Substitutions in an antibody Fv against acylphosphatase

This site on acylphosphatase posed a mixed chemical problem. Its loops exposed backbone groups that need hydrogen-bond partners once water is displaced, beside small hydrophobic patches and several positively charged arginines. The binder was an antibody Fv. Every structure and binding effect described here was computed, and none was measured.

Target sequence: MNKRIEAIIHGRVQGVAFRYYTDKQARLLGLCGWVANRPDGTVRVVAEGPEPNLRKFAEWLHQGPPAARVDFVDLNWLDATGEFRDFTIRG

Starting Fv: VH: QVQLVQSGAEVKKPGASVKVSCKASGYTFIDNIMNWVRQAPGQGLEWMGDIALIDSDTQYDKKFQGRVTMTRDTSISTAYMELSRLRSDDTAVYYCARANLLDRPDSSMDVWGQGTTVTVSS VL: DIQMTQSPSFLSASVGDRVTITCRASQGISKDLAWYQQKPEKAPKRLIYAASKLQSGVPSRFSGSGSGTEFTLTISSLQPEDFATYYCQQVKGKYFTFGQGTKLEIK

Modelled complex:
């Protein structure tokens, strides 16, 4: 069954290609949604797909790409909306 | 292995912009983060921000937010820093300095350019 | 934002001396600290990264230690070419910050 996660990622997470590697991970896991840098220095991620794949994705978000330092992930689980057809990098 | 060669000295008037280039000669340009650091005459080092060269992901220090733009051109292995609305206190030597994008936990700068002197005077 | 404070700001020493420069962070930075040497009119050169790892090509008389908020750079036997300004830098936070520098001069 498809689920949804919404995450706000805190730490040294901009300037480290976080969005680039998030997109790669989401595509490898067959997930749809988006990732964006926020003006407050956080990264926001919304992803939908099979719950087991979302668990792997959430685990990766706590690590981040090699140059990142993830201090904490504000993560919420929701029912999938089915609104996405692809994974995209927003702003 | 990696060498960073910066553009030459610039003299600017207040209100103008300056764009400094930093050409890398090295095998893996996109596997790096380019930092920009400046040093006013007789002063210490001041980090301005960085850019991940693979995707242009940037982080600017608050002091420069809204005035600095960091870019790159992967076809010529060159990073750029543009600082707008220059003031006399922007007079400094500006350095590019790289960090490896792939290394954990090291984000410090192992290779530095020679520096570019920017003088802002009326 | 993480502030870095070096001490001393100025140090006068003789060739052969053991010198220690300290750097204090305003909050914990784990081992995310580097040390740089800068000679007049030259770019900085990295000496130490990850608090204690010696950069390739840097003499073994240089060493770094510390974790959390307190860090030291030690030169075990000062050489004529070591007279320079030394900077610490934290690379833990959102914004990287340098210490104000320590100028090491010949006595």
């Amino acid at each position: 069954m498809n689920k949804r996660i919404e995450a706000i990622i805190h730490g040294r997470v901009q300037g480290v290609a976080f969005r680039y590697y998030t997109d790669k991970q989401a595509r490898l896991l067959g997930l749809c949604g988006w990732v964006a840098n926020r003006p407050d220095g956080t990264v926001r991620v919304v992803a939908e797909g099979p719950e087991p794949n979302l668990r792997k994705f959430a685990e990766w978000l706590h690590q981040g790409p090699p140059a990142a330092r993830v201090d904490f992930v504000d993560l919420n689980w929701l029912d999938a909306t089915g609104e996405f057809r692809d994974f995209t990098i927003r702003g | 292995q990696v060498q960073l060669v910066q553009s030459g000295a610039e003299v600017k008037k207040p209100g103008a912009s300056v764009k400094v280039s930093c050409k890398a000669s090295g095998y893996t340009f996109i596997d790096n983060i380019m930092n920009w650091v400046r040093q006013a005459p007789g002063q210490g080092l001041e980090w301005m921000g960085d850019i991940a060269l693979i995707d242009s992901d940037t982080q600017y220090d608050k002091k420069f937010q809204g005035r600095v733009t960091m870019t790159r051109d992967t076809s010529i292995s060159t990073a750029y820093m543009e600082l707008s609305r220059l003031r006399s206190d922007d007079t400094a030597v500006y350095y590019c300095a790289r960090a490896n994008l792939l290394d954990r936990p090291d984000s410090s700068m192992d290779v530095w350019g020679q520096g570019t002197t920017v003088t802002v005077s009326s | 934002d993480i502030q870095m404070t070096q001490s001393p700001s100025f140090l006068s020493a003789s060739v052969g001396d053991r010198v220690t420069i300290t750097c204090r962070a305003s909050q914990g930075i784990s081992k995310d600290l580097a040390w740089y040497q800068q000679k007049p009119e030259k770019a900085p050169k990295r000496l130490i990264y990850a608090a204690s790892k010696l950069q390739s090509g840097v003499p073994s008389r240089f060493s770094g230690s510390g974790s959390g908020t307190e860090f030291t750079l030690t030169i075990s036997s000062l050489q004529p070419e070591d007279f320079a300004t030394y900077y610490c830098q934290q690379v833990k936070g959102k914004y990287f910050t340098f210490g104000q520098g320590t100028k090491l001069e010949i006595k």

Residues are numbered sequentially along each chain, without an antibody numbering scheme. In the starting model, heavy-chain CDR-H2 lay against target residues Gln14 to Tyr20, CDR-H3 reached target Gly64 to Pro66, and the light chain met target Arg12 and Arg69. Each variant was built on and compared with the incumbent, the best design up to that point.

Heavy-chain S107D replaced a CDR-H3 serine that grazed target Arg69. Predicted binding was far weaker, and the complex could not be placed reliably. An acid near an arginine looks attractive, but it may have lost its surrounding water without reaching a good salt-bridge geometry.

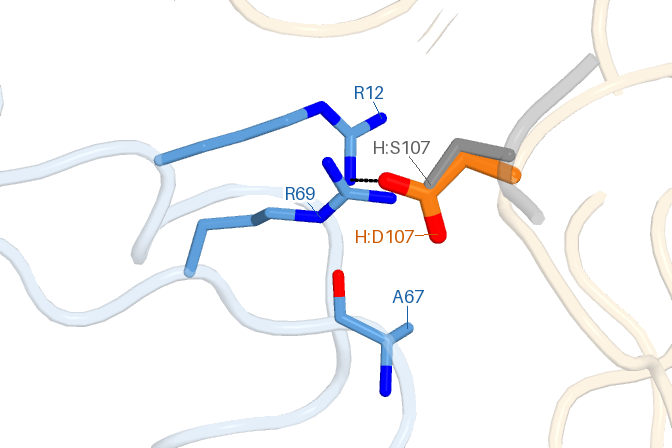
Heavy-chain S107D, with the old side chain in gray, the new one in orange and target Arg12, Ala67 and Arg69 in blue. These views use one predicted model apiece and draw its polar contacts as dashes; the text counts only contacts that most of the models share.

Heavy-chain A52F enlarged a CDR-H2 alanine that rested against target Val16 and Ala17. The variant came out far behind in the prediction, with no dependable binding mode. Probably a space suited to a methyl group could not hold a phenyl ring.

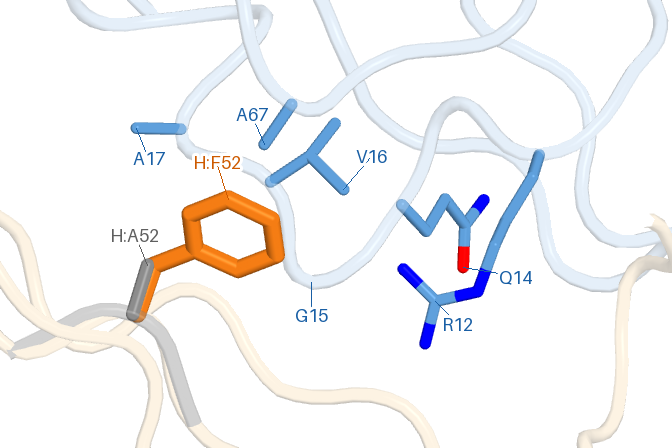
Heavy-chain A52F laid onto the earlier design's pose, near target Gly15, Val16 and Ala17.

Heavy-chain D55W/light-chain F96D changed an aspartate lying against target Ala17 and Tyr20 and a CDR-L3 phenylalanine lying against target Arg12. Predicted binding was much weaker and the arrangement uncertain. The indole's bulk or the loss of an aromatic face for the arginine could have been responsible, but the two were not separated.

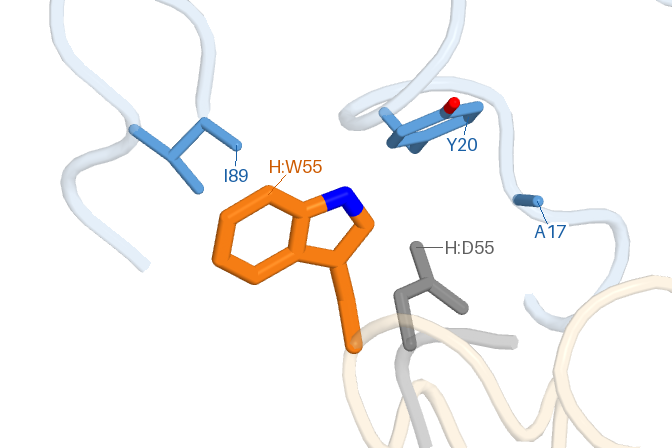
Heavy-chain D55W with target Ala17, Tyr20 and Ile89.

Heavy-chain A52Q put a flexible, polar side chain in place of the alanine touching target Val16 and Ala17. It fell far behind in the prediction and gave no trustworthy structure. Since glutamine and phenylalanine differ so much in polarity, size was the likely common problem.

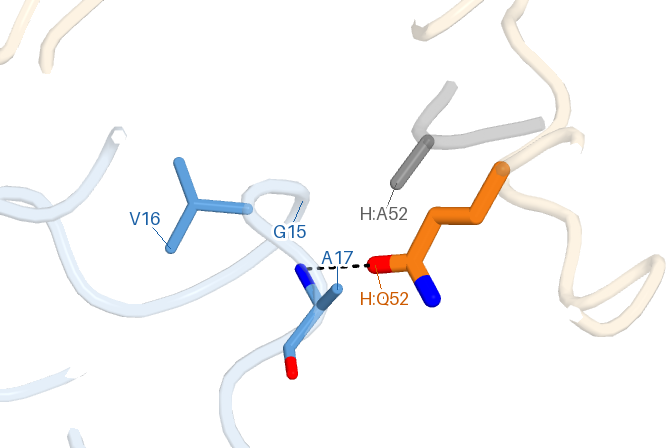
Heavy-chain A52Q with target Gly15, Val16 and Ala17.

Heavy-chain D103S removed a CDR-H3 charge that only brushed target Pro66. This variant came out ahead in the prediction and became the incumbent. Serine made the same marginal contact, so the interface offered no direct explanation. A small neutral residue may have been easier to accommodate at this edge.

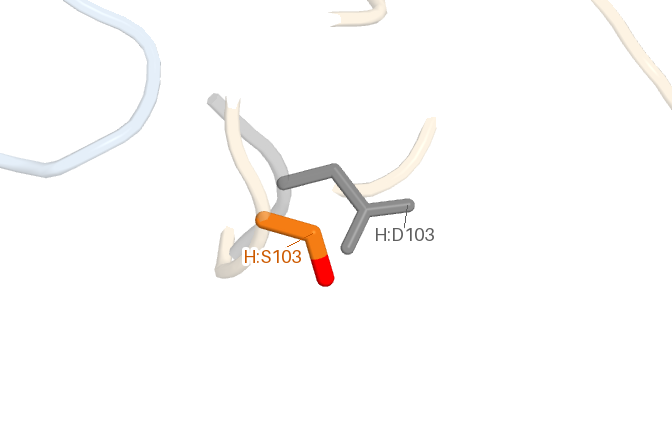
Heavy-chain D103S, with no target residue close enough to draw.

Heavy-chain D55M exchanged the CDR-H2 aspartate against target Ala17 and Tyr20 for a longer hydrophobic residue. Predicted binding was weaker. Methionine kept those contacts and added target Arg19 and Ile89, while heavy-chain Ile33 gained target Val16 and heavy-chain Asp57 lost target Gln14. The extra packing perhaps could not repay the removal of negative charge near that arginine.

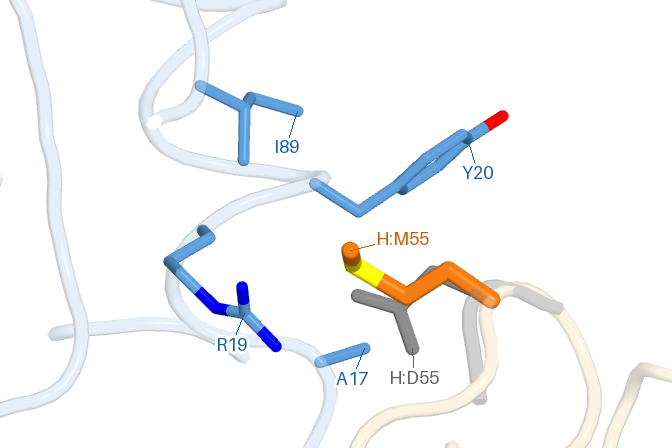
Heavy-chain D55M with target Ala17, Arg19, Tyr20 and Ile89.

Light-chain G93Q added a side chain to a CDR-L3 glycine that skimmed target Arg12. The prediction put it far behind, without a reliable placement. Glycine permits tight approaches and unusual backbone angles, and the loop may have needed either.

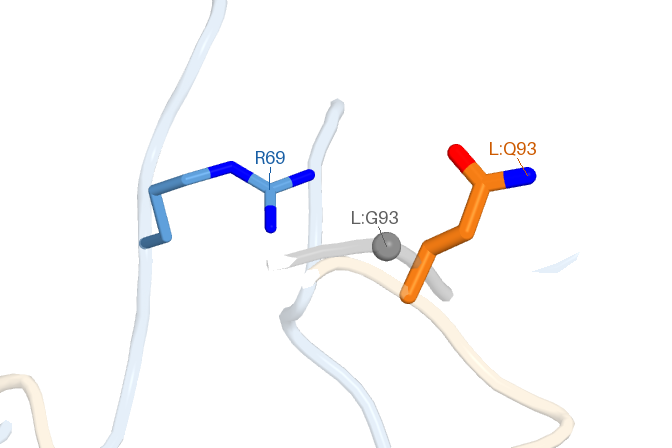
Light-chain G93Q with target Arg69.

Heavy-chain D57Y/L102Q altered two loops. The aspartate had hydrogen-bonded to the backbone of target Gly15, Val16 and Ala17 and to target Asn37, and had formed a salt bridge with target Arg19. The leucine had scarcely reached target Tyr21 and Pro66. Predicted binding was far weaker, and no credible complex emerged. Loss of the carboxylate was the likelier cause, since tyrosine cannot reproduce such a network, though this pair alone could not establish that.

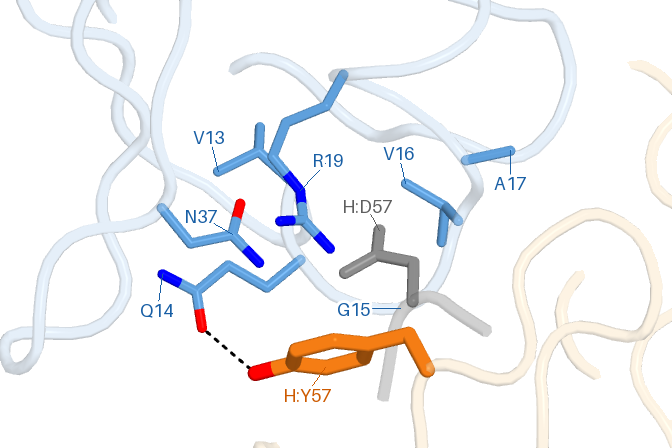
Heavy-chain D57Y with target Val13 to Ala17, Arg19 and Asn37.

Light-chain K92Y replaced a CDR-L3 lysine that lay against target Arg69, despite their like charges, and hydrogen-bonded to it through its own backbone. The variant came out about level in the prediction and was not kept. Tyrosine preserved both contacts without the charge, but heavy-chain Ala52, heavy-chain Asp57 and light-chain Lys94 lost contacts with target Val16, Gln14 and Asp40, respectively. Any relief of repulsion was apparently small or offset.

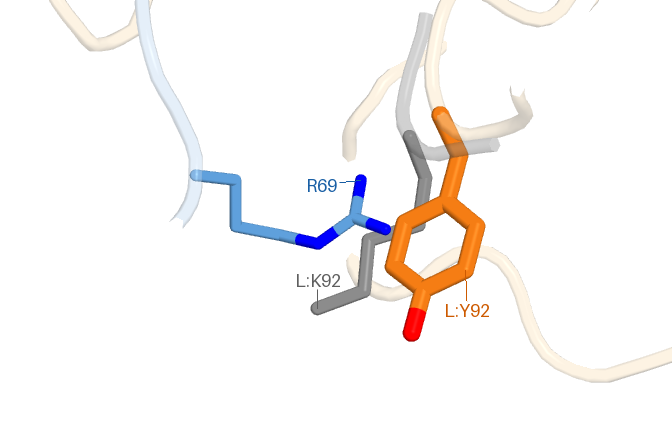
Light-chain K92Y with target Arg69.

Heavy-chain T58I/light-chain K92R changed a CDR-H2 threonine at the fringe of target Gln14 and Gly15, along with the same lysine beside target Arg69. Predicted binding was stronger, and both substitutions entered the incumbent. The arginine kept the lysine's interactions, and the isoleucine only grazed target Gly15. Neighbouring heavy-chain Gln59 gained a hydrogen bond to the backbone of target Gln14 and contact with target Gly15, while the contacts lost with K92Y were lost again. A small shift of CDR-H2 may have helped, but neither substitution could be credited alone.

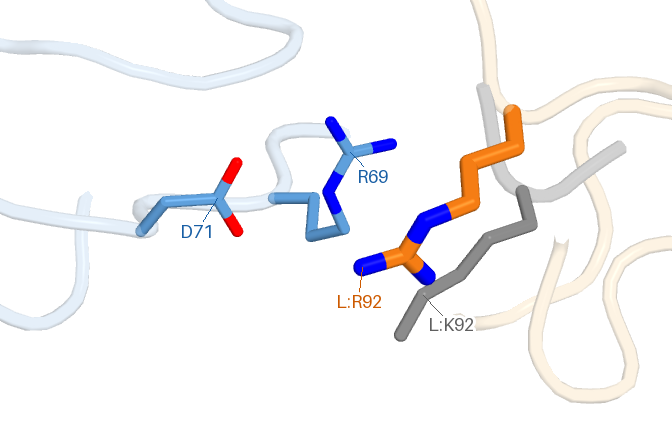
Light-chain K92R with target Arg69 and Asp71.

Light-chain R92E reversed the charge of the arginine now lying against target Arg69. It came out behind in the prediction. Glutamate formed a salt bridge with that residue and kept the backbone hydrogen bond, but no longer packed against it, and light-chain Gly93 lost its backbone hydrogen bond to target Arg12. Packing and loop geometry seemed to matter more here than complementary charge.

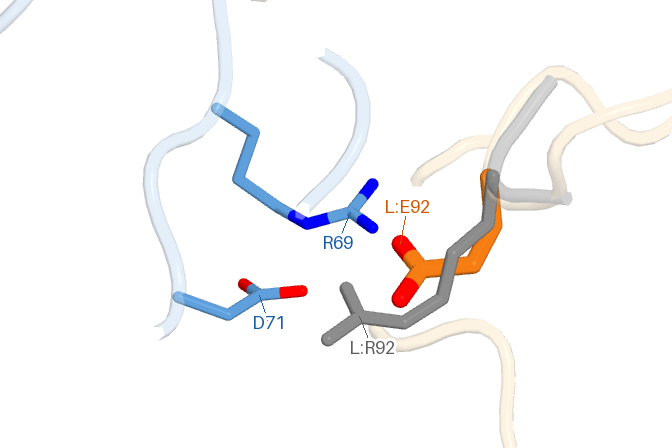
Light-chain R92E with target Arg69 and Asp71.

Heavy-chain P105I replaced a CDR-H3 proline that had no persistent contact with the target. The prediction placed it ahead, and it was carried forward. Isoleucine made no lasting contact either, but heavy-chain Arg104 gained target Gln63 and heavy-chain Asp57 regained target Gln14, while heavy-chain Gln59 let go of target Gln14 and Gly15. Releasing the proline's backbone constraint may have let the adjacent arginine settle better.

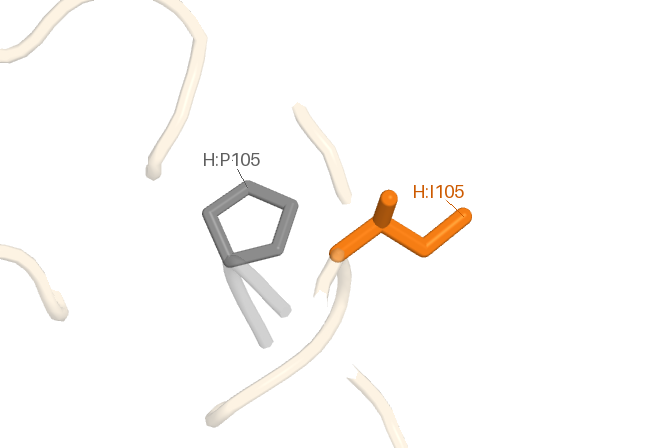
Heavy-chain P105I, with no target residue near enough to draw.

Heavy-chain R104N/light-chain K94Y changed that arginine, which touched target Gln63 and Pro66 and hydrogen-bonded to the backbone of target Gly64 and Pro65, and a lysine that now only brushed target Arg12, Asp40 and Gly41. Predicted binding was much weaker. Asparagine retained only the proline contact, and tyrosine remained peripheral. Asparagine was probably too short to reach the backbone carbonyls, although a cost from the tyrosine could not be excluded.

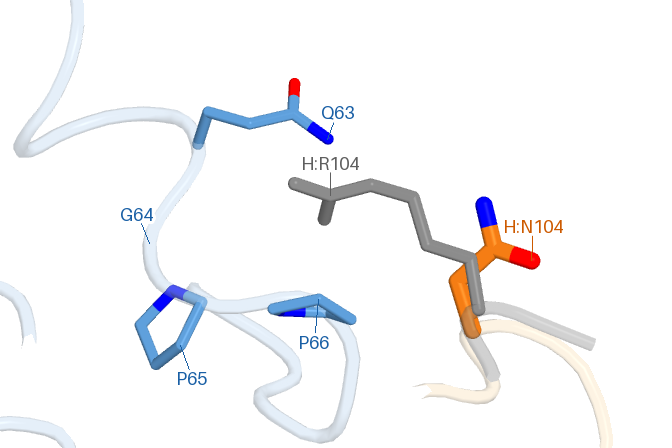
Heavy-chain R104N with target Gln63, Gly64, Pro65 and Pro66.

Heavy-chain S103H placed a ring where serine had skimmed target Pro66 and Ala67. The variant came out behind in the prediction. Histidine merely grazed the proline, and heavy-chain Asp57 lost contact with target Gln14. With serine ahead of both aspartate and histidine, this position appeared to prefer a small neutral residue.

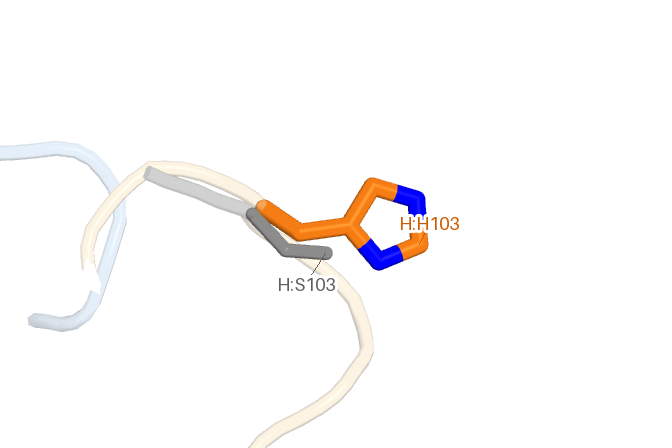
Heavy-chain S103H, with no target residue within drawing range.

Heavy-chain I33W enlarged a CDR-H1 isoleucine in faint contact with target Gly15 and Ala67. Predicted binding was weaker. Tryptophan hydrogen-bonded to the backbone of target Gly15 and lay against target Val16 and Ala67. However, heavy-chain Ala52 lost target Ala17, and heavy-chain Asp57 lost both target Gln14 and its hydrogen bond to target Asn37. The indole seemingly made its contacts by displacing CDR-H2.

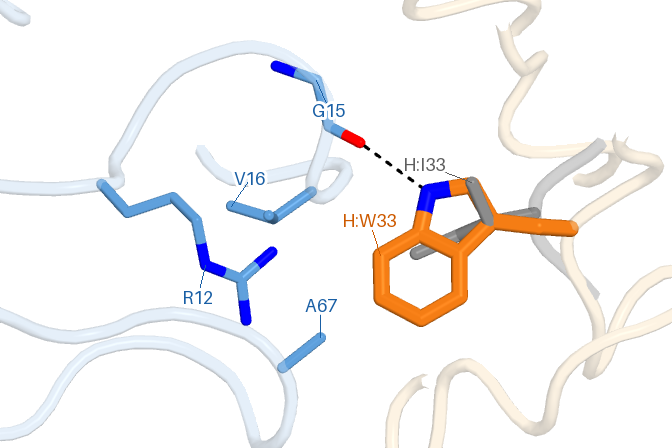
Heavy-chain I33W with target Arg12, Gly15, Val16 and Ala67.

Heavy-chain D50Y/L101V replaced an aspartate salt-bridged to target Arg12 and a leucine covering target Val16 and Ala17. The pair fell far behind in the prediction. Tyrosine hydrogen-bonded to that arginine and touched target Gly15, while valine traded the hydrophobic contacts for a backbone hydrogen bond with target Ala67. Heavy-chain Asp57 also lost its hydrogen bonds to target Val16 and Ala17. Either substitution could have unsettled the centre of the interface.

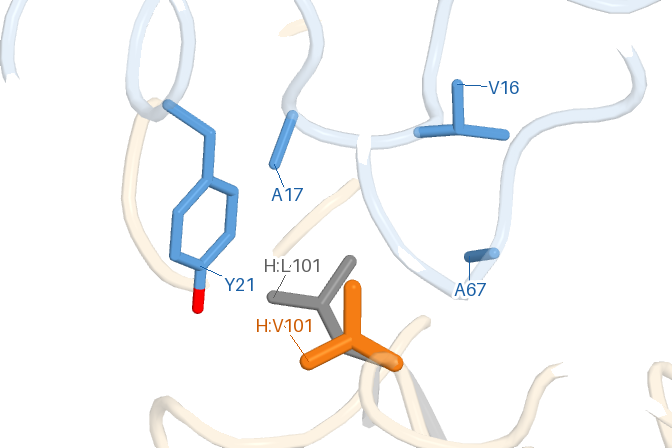
Heavy-chain L101V with target Val16, Ala17, Tyr21 and Ala67.

Heavy-chain L102Q, now on its own, changed the CDR-H3 leucine at the edge of target Tyr21 and Pro66. Predicted binding was essentially unchanged, and the incumbent stayed. Glutamine gained a hydrogen bond to that tyrosine, perhaps worth no more than the bonds to water it replaced. Although obtained on a later background, this result pointed to D57Y as the damaging half of the earlier pair.

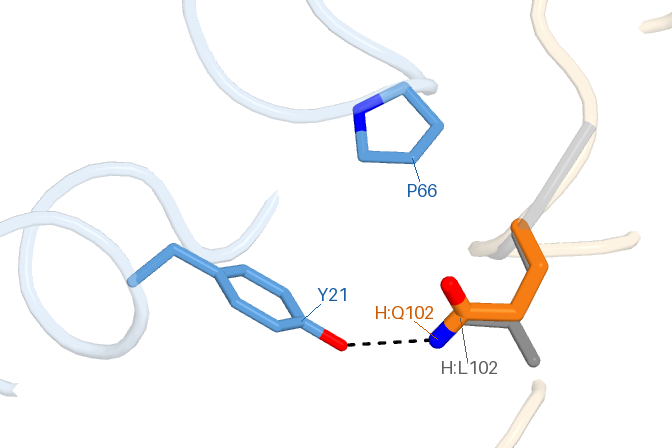
Heavy-chain L102Q with target Tyr21 and Pro66.

Light-chain R92Y put an aromatic ring in place of the arginine alongside target Arg69. It came out roughly even in the prediction and was not adopted. Tyrosine kept the packing and backbone hydrogen bond, while heavy-chain Asp57 lost target Gln14. Again, the like charges seemed to cost little.

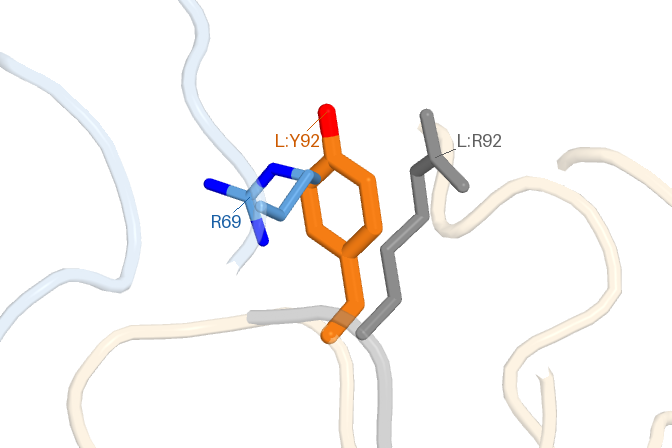
Light-chain R92Y with target Arg69.

The best design overall carried heavy-chain T58I/D103S/P105I and light-chain K92R. It came out far ahead of the start in the prediction, with a confidently modelled interface.

Final Fv: VH: QVQLVQSGAEVKKPGASVKVSCKASGYTFIDNIMNWVRQAPGQGLEWMGDIALIDSDIQYDKKFQGRVTMTRDTSISTAYMELSRLRSDDTAVYYCARANLLSRIDSSMDVWGQGTTVTVSS VL: DIQMTQSPSFLSASVGDRVTITCRASQGISKDLAWYQQKPEKAPKRLIYAASKLQSGVPSRFSGSGSGTEFTLTISSLQPEDFATYYCQQVRGKYFTFGQGTKLEIK

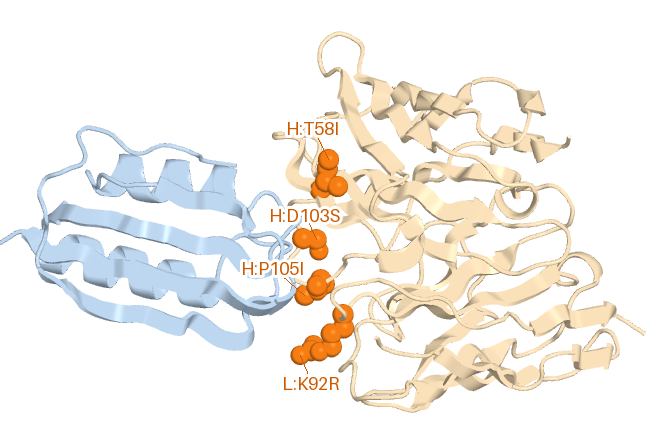
The whole final complex, with the target in pale blue, the binder in pale orange and side chains that differ from the start as orange spheres.

The predictions favored a carboxylate at heavy-chain position 57, which in the final model bound the backbone of target Gly15 to Phe18 as well as target Arg19 and Asn37. Around it they favored a small heavy-chain Ala52 and an acidic heavy-chain Asp55, with heavy-chain Ile54 resting on target Tyr20. The interface also appeared to rely on hydrophobic heavy-chain Leu101 over target Val16 and Ala17, on the long donor heavy-chain Arg104 at the backbone of target Gly64 and Pro65, and on acidic heavy-chain Asp50 and aromatic light-chain Phe96 at target Arg12, although these were changed only in pairs.

The predicted gains came at the margins, from serine at heavy-chain 103, isoleucine for proline at heavy-chain 105, and heavy-chain Ile58 together with light-chain Arg92. Light-chain position 92 accepted lysine, arginine or tyrosine, all of which lay against target Arg69. The predictions disfavored added bulk at heavy-chain 33, 52 and 103 or light-chain Gly93, new acids at heavy-chain 107 or light-chain 92, and extra contacts made at the expense of the hydrogen bonds around heavy-chain Asp57.